How do you grip a protein surface where oily side chains lie right beside charged ones? This site on beta-crystallin B2, a structural protein of the eye lens, mixes aromatic and aliphatic groups with glutamate and lysine across strands and loops. A binder has to cover the greasy parts without leaving a buried charge unpaired.

Target sequence: MGVIKIIVFEQENFQGRSHEFNAPCTNLKESGMEKVGSILVHSGPWIGYDQQNCKGEQFVFEKGEYPRWDSWTNSRQTDTISSIRPIKVDSQDHKIVLYENLHFTGKKIEIIDDDVPSFHAHGYKERVSSVRVQSGTWVGYQYPGYRGYQYLLEKGEYKDSSDFGAQNTQIQSVRRIRDMQWHQRGTFHPTV

Starting nanobody: QLQLVESGGGLVQAGGSMRLSCAASGTSLKYKAGWHRQAPGKQRELVARIIGTVTFYDDSVKGRFTISRDNTKNTVYLQMNSLKVEDTAVYYCAAVVKYEGIRSPDYFDYWGQGTQVTVSS

All structures and binding effects described here were computed, so none should be taken as a laboratory measurement. Residues are numbered sequentially along each chain, not by an antibody scheme. Each mutant was made from the template, the best nanobody up to that point.

The first mutant was Tyr31→Gly + Tyr107→Asn. Tyr31, in CDR1, lay against target Asn13, while Tyr107, in CDR3, had no lasting contact. Predicted binding was improved, and this became the template. Neither new residue held on to the target, but the nanobody shifted: its Arg49 formed a salt bridge with target Glu65, and its Ile51 and Val54 gained packing. The benefit probably came from this repositioning.

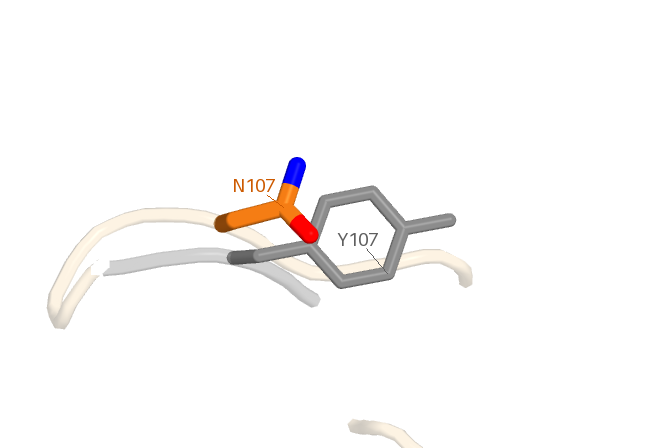
Tyr107→Asn, with the old side chain gray and the new one orange; target residues, blue in close-ups, are too distant to appear here. Here and below, any dashes link polar atoms that lie close in one sampled model; the description keeps to bonds found in a majority of the models.

Tyr99→Phe + Ser104→Tyr changed CDR3, where Tyr99 rested on target Asn13, Phe14 and Pro67, and Ser104 on target Trp182. Predicted binding was essentially unchanged, so the template stayed. Phe99 kept the same partners, suggesting that the hydroxyl was dispensable, while Tyr104 met target His183 instead.

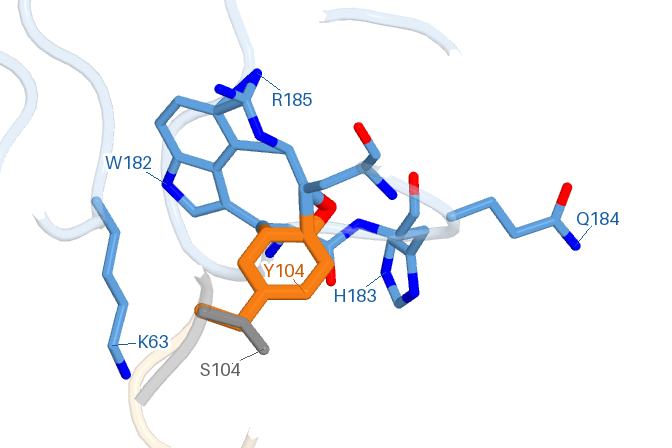
Ser104→Tyr beside target Lys63, Trp182 and His183.

In Ile102→Phe + Ser104→Met, the outgoing CDR3 isoleucine touched target Tyr66 and Ser71, and the serine target Trp182. The pair was predicted to strengthen binding and was carried forward. Phe102 spread across target Lys63, Gly64 and Tyr66, and binder Pro105 regained contact with that glycine. Met104 only grazed the target, so the broad ring seemed the likelier contributor, though neither mutation was tested alone.

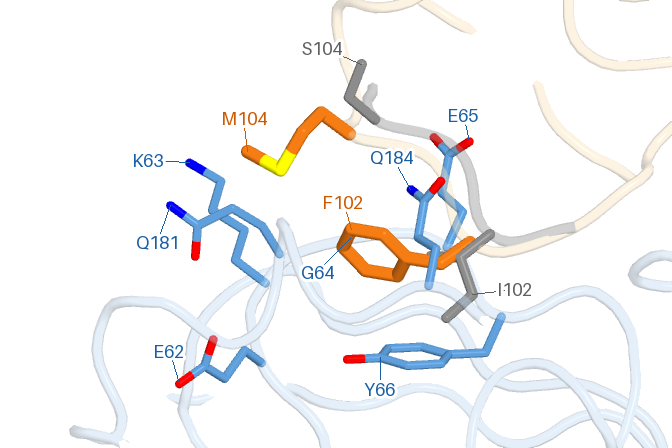
Ile102→Phe + Ser104→Met with target Lys63, Gly64, Glu65 and Tyr66.

Arg49→Tyr + Gly52→Phe altered CDR2, replacing the arginine paired with target Glu65 and a glycine that brushed target Phe14 and Gln15. Predicted binding was greatly reduced. Phe52 leaned on target Gln15, but Tyr49 hardly reached the glutamate. The added packing apparently could not replace a charge pair.

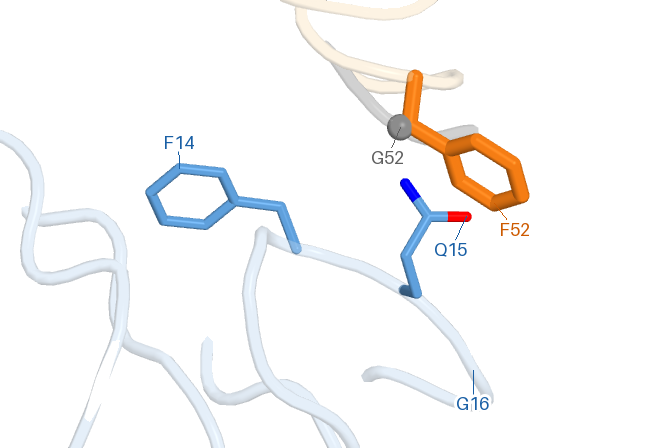
Gly52→Phe near target Phe14, Gln15 and Gly16.

Next came Arg103→Met + Pro105→Lys in CDR3. Arg103 shared a backbone hydrogen bond with target Glu65, and Pro105 sat against target Lys63 and Gly64. This mutant was expected to be a much weaker binder. Met103 kept the backbone bond, but Lys105 found no stable partner, and a shifted pose brought binder Asp106 near target Glu65. Lost packing and repulsion between the acids were plausible causes.

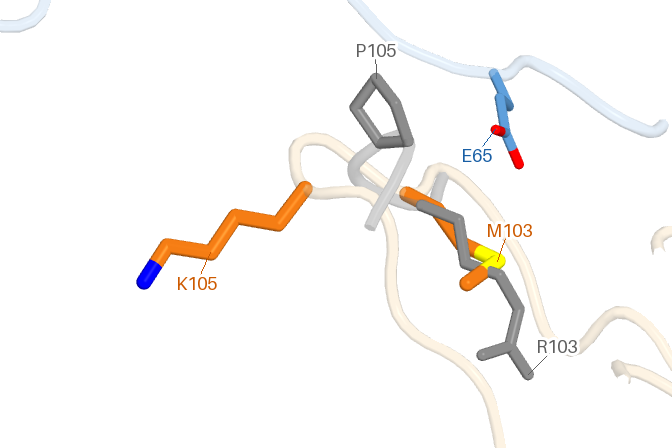
Arg103→Met + Pro105→Lys at target Glu65, with the old binder overlaid on the new pose.

Phe56→Leu + Phe102→Gly exchanged the CDR2 ring on target His42 and the CDR3 ring on target Lys63, Gly64 and Tyr66. The mutations were predicted to weaken binding sharply. No reliable pose emerged, so blaming the lost aromatic surface remained an inference.

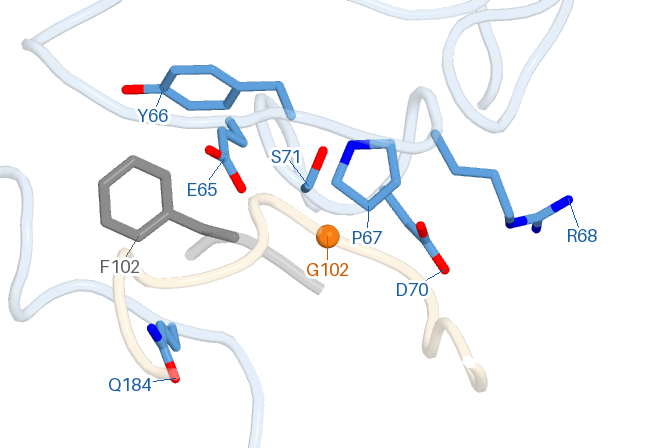
Phe102→Gly, superimposed on the template's pose, near target Glu65, Tyr66 and Pro67.

With Val54→Phe + Pro105→Trp, larger side chains replaced a CDR2 valine touching target Phe9 and Leu40 and the proline on target Lys63 and Gly64. Predicted binding was reduced by a wide margin. Yet Phe54 reached target Ile7, Phe9 and Ser18, while Trp105 kept the proline's partners, added others and hydrogen-bonded to the backbone of target Val41. These contacts did not explain the loss; perhaps the loop needed proline's rigidity.

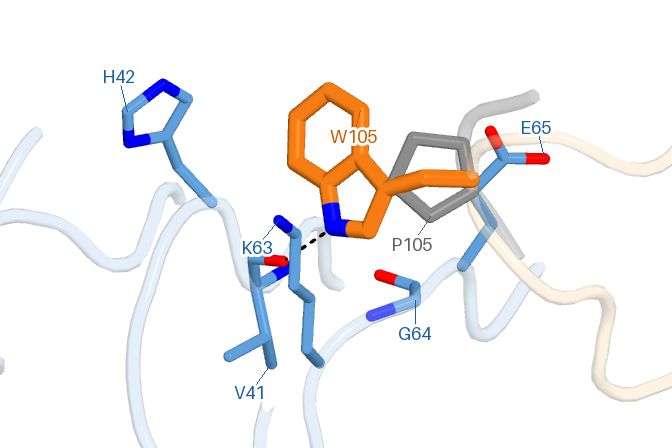
Pro105→Trp among target Val41, His42, Lys63 and Gly64.

Arg49→Ile + Gly101→Phe replaced a salt-bridge partner of target Glu65 and a CDR3 glycine skimming target Glu65, Pro67 and Ser71. The result was expected to be a far weaker binder. The pose moved, Ile49 lost touch with the target, and Phe101 gained no real packing. The missing bridge was again a suspect, as was bulk in place of glycine.

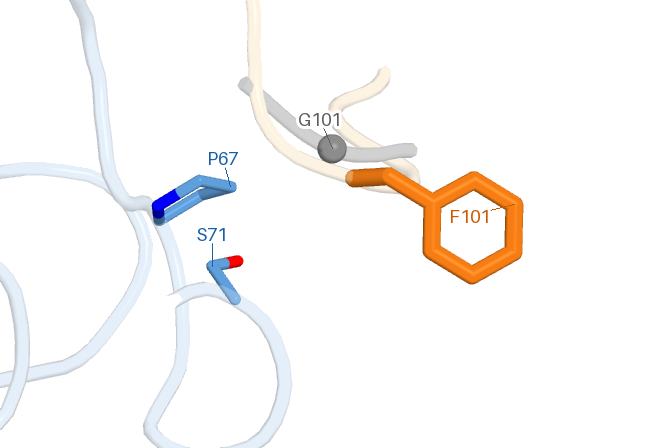
Gly101→Phe beside target Pro67 and Ser71.

Phe102→Gly + Pro105→Asp changed both residues covering target Lys63 and Gly64. Predicted binding was severely reduced, and the nanobody could not be placed with confidence. Removing both rings probably cost nonpolar contact and loosened CDR3.

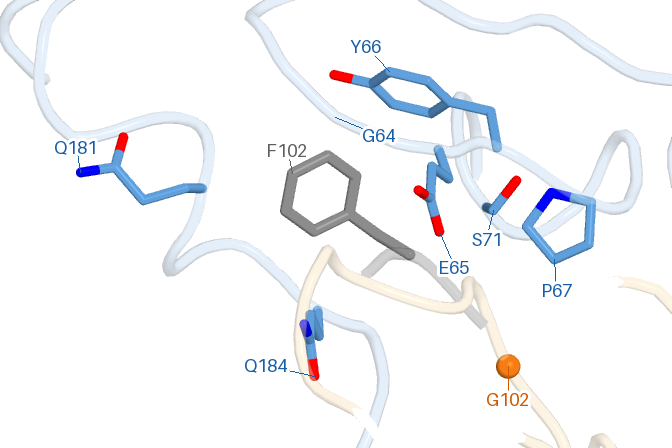
Phe102→Gly, placed in the template's pose, with target Gly64, Glu65 and Tyr66.

Tyr99→Phe + Phe102→Glu revisited the tyrosine on target Asn13, Phe14 and Pro67, along with the ring on target Lys63, Gly64 and Tyr66. Together they were predicted to weaken binding greatly. In a shifted pose, Phe99 kept its partners and added a backbone hydrogen bond to target Arg68, whereas Glu102 retained only target Tyr66. Since Phe99 had been tolerated earlier, the glutamate was the likelier cause.

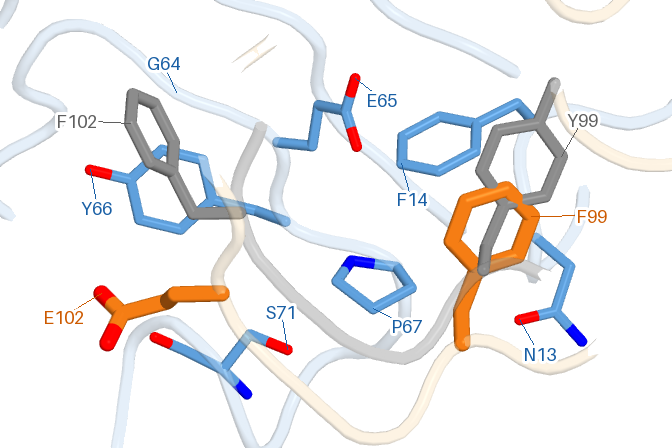
Tyr99→Phe + Phe102→Glu with target Asn13, Phe14, Tyr66 and Pro67.

In Phe102→Val + Met104→Trp, the same ring was swapped alongside a methionine that only brushed target Lys63 and Glu65. Predicted binding was reduced. Val102 touched target Gly64, Tyr66 and Ser71, and Trp104 reached target Lys63, His183 and Pro190, but binder Pro105 slipped off target Gly64. New contacts at the edge seemingly did not repay the disturbed central packing.

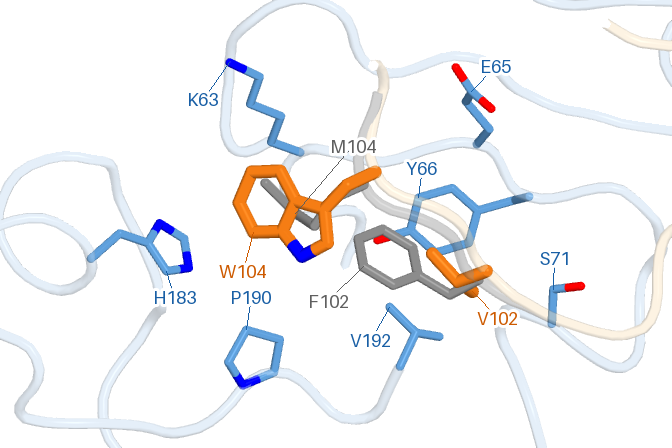
Phe102→Val + Met104→Trp near target Lys63, Tyr66, His183 and Pro190.

Gly101→Val + Pro105→Ala altered the glycine close to target Pro67 and the proline against target Lys63 and Gly64. This was expected to be a much weaker binder. Both new residues made only glancing contact, although binder Tyr99 gained a hydrogen bond to target Glu65. Glycine permits unusual backbone angles and proline restricts them, so either mutation may have upset the loop's shape.

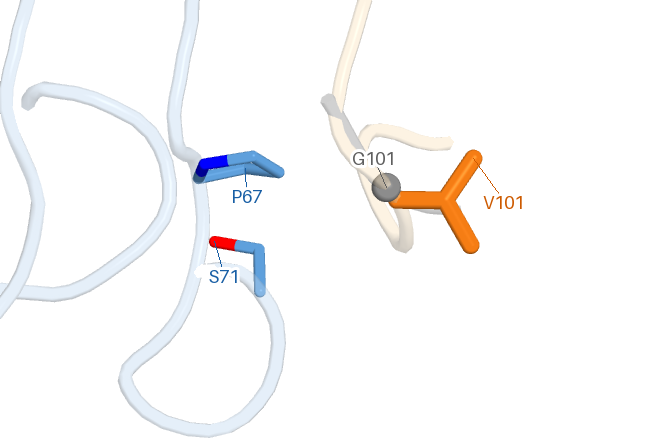
Gly101→Val next to target Pro67 and Ser71.

Gly101→Tyr + Met104→Tyr put rings at two positions in light contact, near target Pro67 and Lys63 respectively. Predicted binding was strongly reduced. Tyr104 hydrogen-bonded to target Arg178, Tyr101 added no packing, and binder Tyr99 traded target Asn13 for a hydrogen bond to Glu65. An earlier mutant had tolerated Tyr104, which pointed toward the loss of glycine.

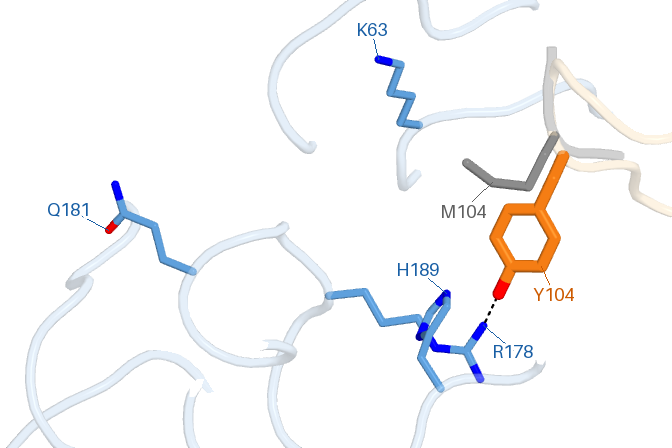
Met104→Tyr with target Lys63, Arg178, Gln181 and His189.

Phe56→Ile + Gly101→Pro replaced the ring on target His42 and the glycine skimming target Glu65, Pro67 and Ser71. The pair was predicted to weaken binding. Ile56 kept the histidine contact, Pro101 settled on target Pro67 and Ser71, and binder Thr53 gained hydrogen bonds to the target backbone. However, the shifted nanobody lost its Arg49 salt bridge and some Phe102 packing, which probably outweighed those gains.

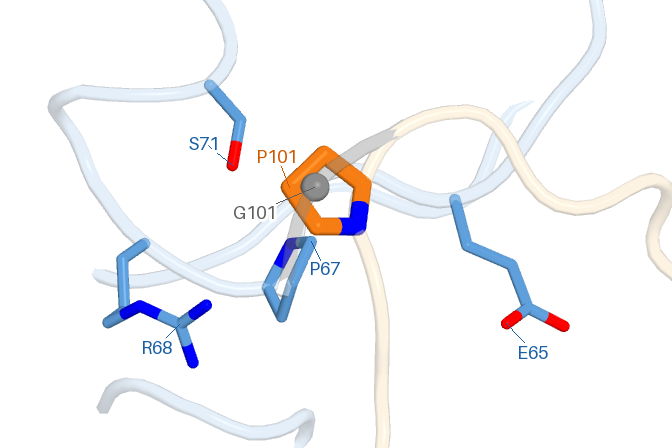
Gly101→Pro among target Glu65, Pro67, Arg68 and Ser71.

Phe102→Ser + Met104→Tyr changed the ring over target Lys63, Gly64 and Tyr66 and the loosely engaged methionine nearby. Predicted binding was drastically reduced, with no trustworthy pose to inspect. A small polar serine presumably could not cover the surface that phenylalanine had.

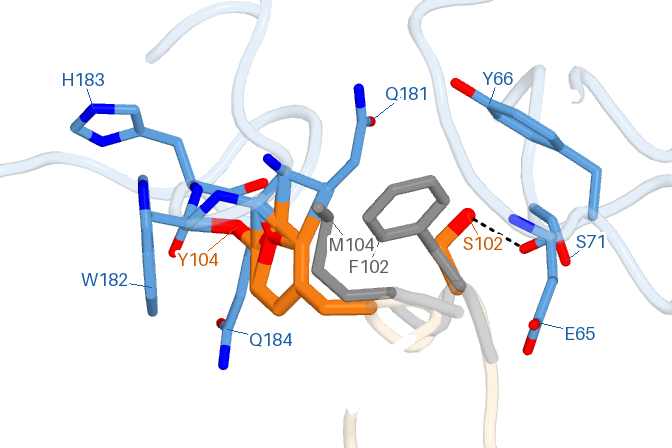
Phe102→Ser + Met104→Tyr, overlaid on the template's pose, near target Tyr66, Trp182 and His183.

Val54→Leu + Tyr99→Phe involved the valine on target Phe9 and Leu40 and the tyrosine on target Asn13, Phe14 and Pro67. Predicted binding was about the same, and the template was retained. Leu54 lay against target Ile7 and Phe9, while Phe99 kept its packing and made a backbone hydrogen bond to target Arg68. Both positions appeared to accept close chemical relatives.

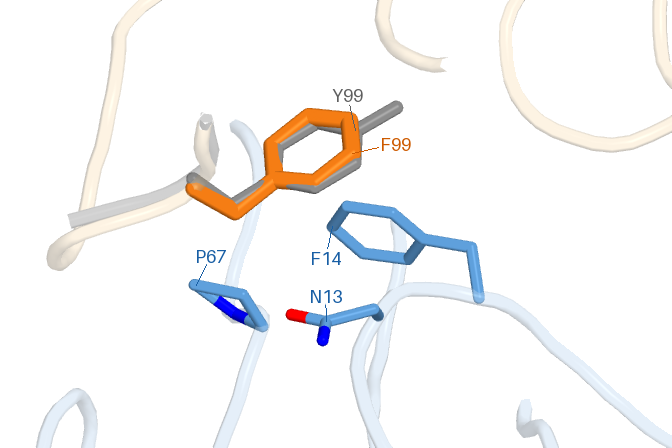
Tyr99→Phe beside target Asn13, Phe14 and Pro67.

Phe56→His + Phe102→Lys brought polar groups to the positions facing target His42 and target Lys63, Gly64 and Tyr66. The mutant was expected to be a far weaker binder. His56 still met target His42, and Lys102 touched target Tyr66 and hydrogen-bonded to the backbone of target Lys63, but binder Arg49 lost its salt bridge. That loss and the thinner packing may both have mattered.

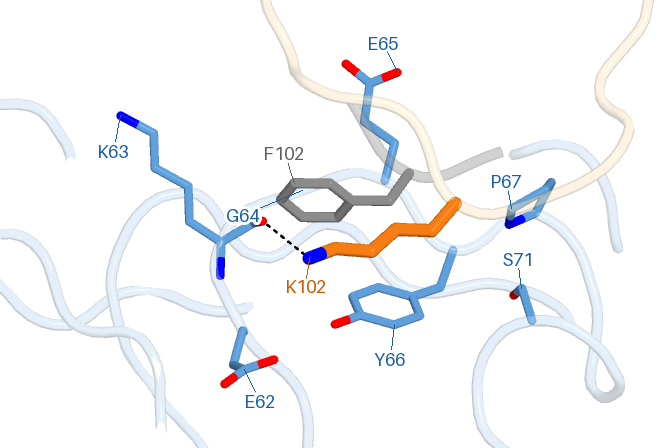
Phe102→Lys with target Lys63, Gly64, Glu65 and Tyr66.

Phe56→Asn + Gly101→Val substituted the ring against target His42 and the glycine near target Pro67 and Ser71. These mutations were predicted to weaken binding substantially. No dependable pose was available to explain why, though the result echoed earlier mutants involving either position.

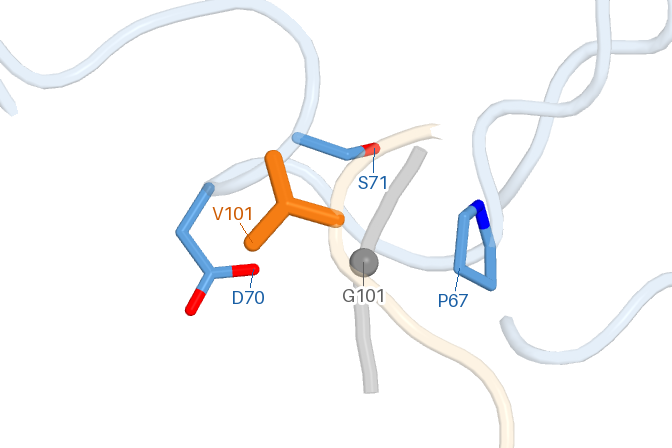
Gly101→Val, set in the template's pose, beside target Pro67, Asp70 and Ser71.

The best design overall carried Tyr31→Gly + Ile102→Phe + Ser104→Met + Tyr107→Asn. It was expected to be a much stronger binder than the starting nanobody, and its interface was modelled with confidence.

Final sequence: QLQLVESGGGLVQAGGSMRLSCAASGTSLKGKAGWHRQAPGKQRELVARIIGTVTFYDDSVKGRFTISRDNTKNTVYLQMNSLKVEDTAVYYCAAVVKYEGFRMPDNFDYWGQGTQVTVSS

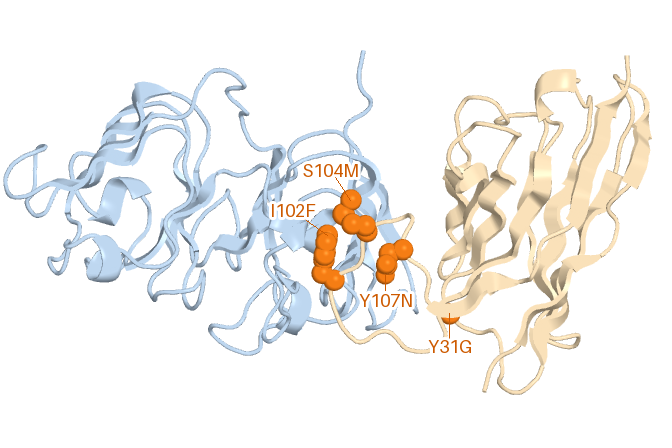
The final complex, with the target pale blue, the binder pale orange and side chains that differ from the start as orange spheres.

For this target, the predictions favored a binder that satisfies Glu65 and surrounds it with nonpolar packing. Binder Lys32 and Arg49 supplied the positive charges, and Arg103 the backbone hydrogen bond. In CDR2, the medium-sized aliphatic Ile51 and Val54 covered target Phe9, Phe14 and Leu40, while Phe56 met target His42. In CDR3, either tyrosine or phenylalanine at position 99 suited target Asn13, Phe14 and Pro67. Phenylalanine at 102 and proline at 105 were preferred over the stretch from target Lys63 to Tyr66, with glycine at 101; position 104 seemed more forgiving.

Because mutations came in pairs, these individual preferences are inferences. The predictions argued against removing the binder's Arg49, replacing its Phe56, Gly101 or Pro105, or putting a small or charged residue at 102. Extra contacts from bulky side chains did not make up for disturbing that core.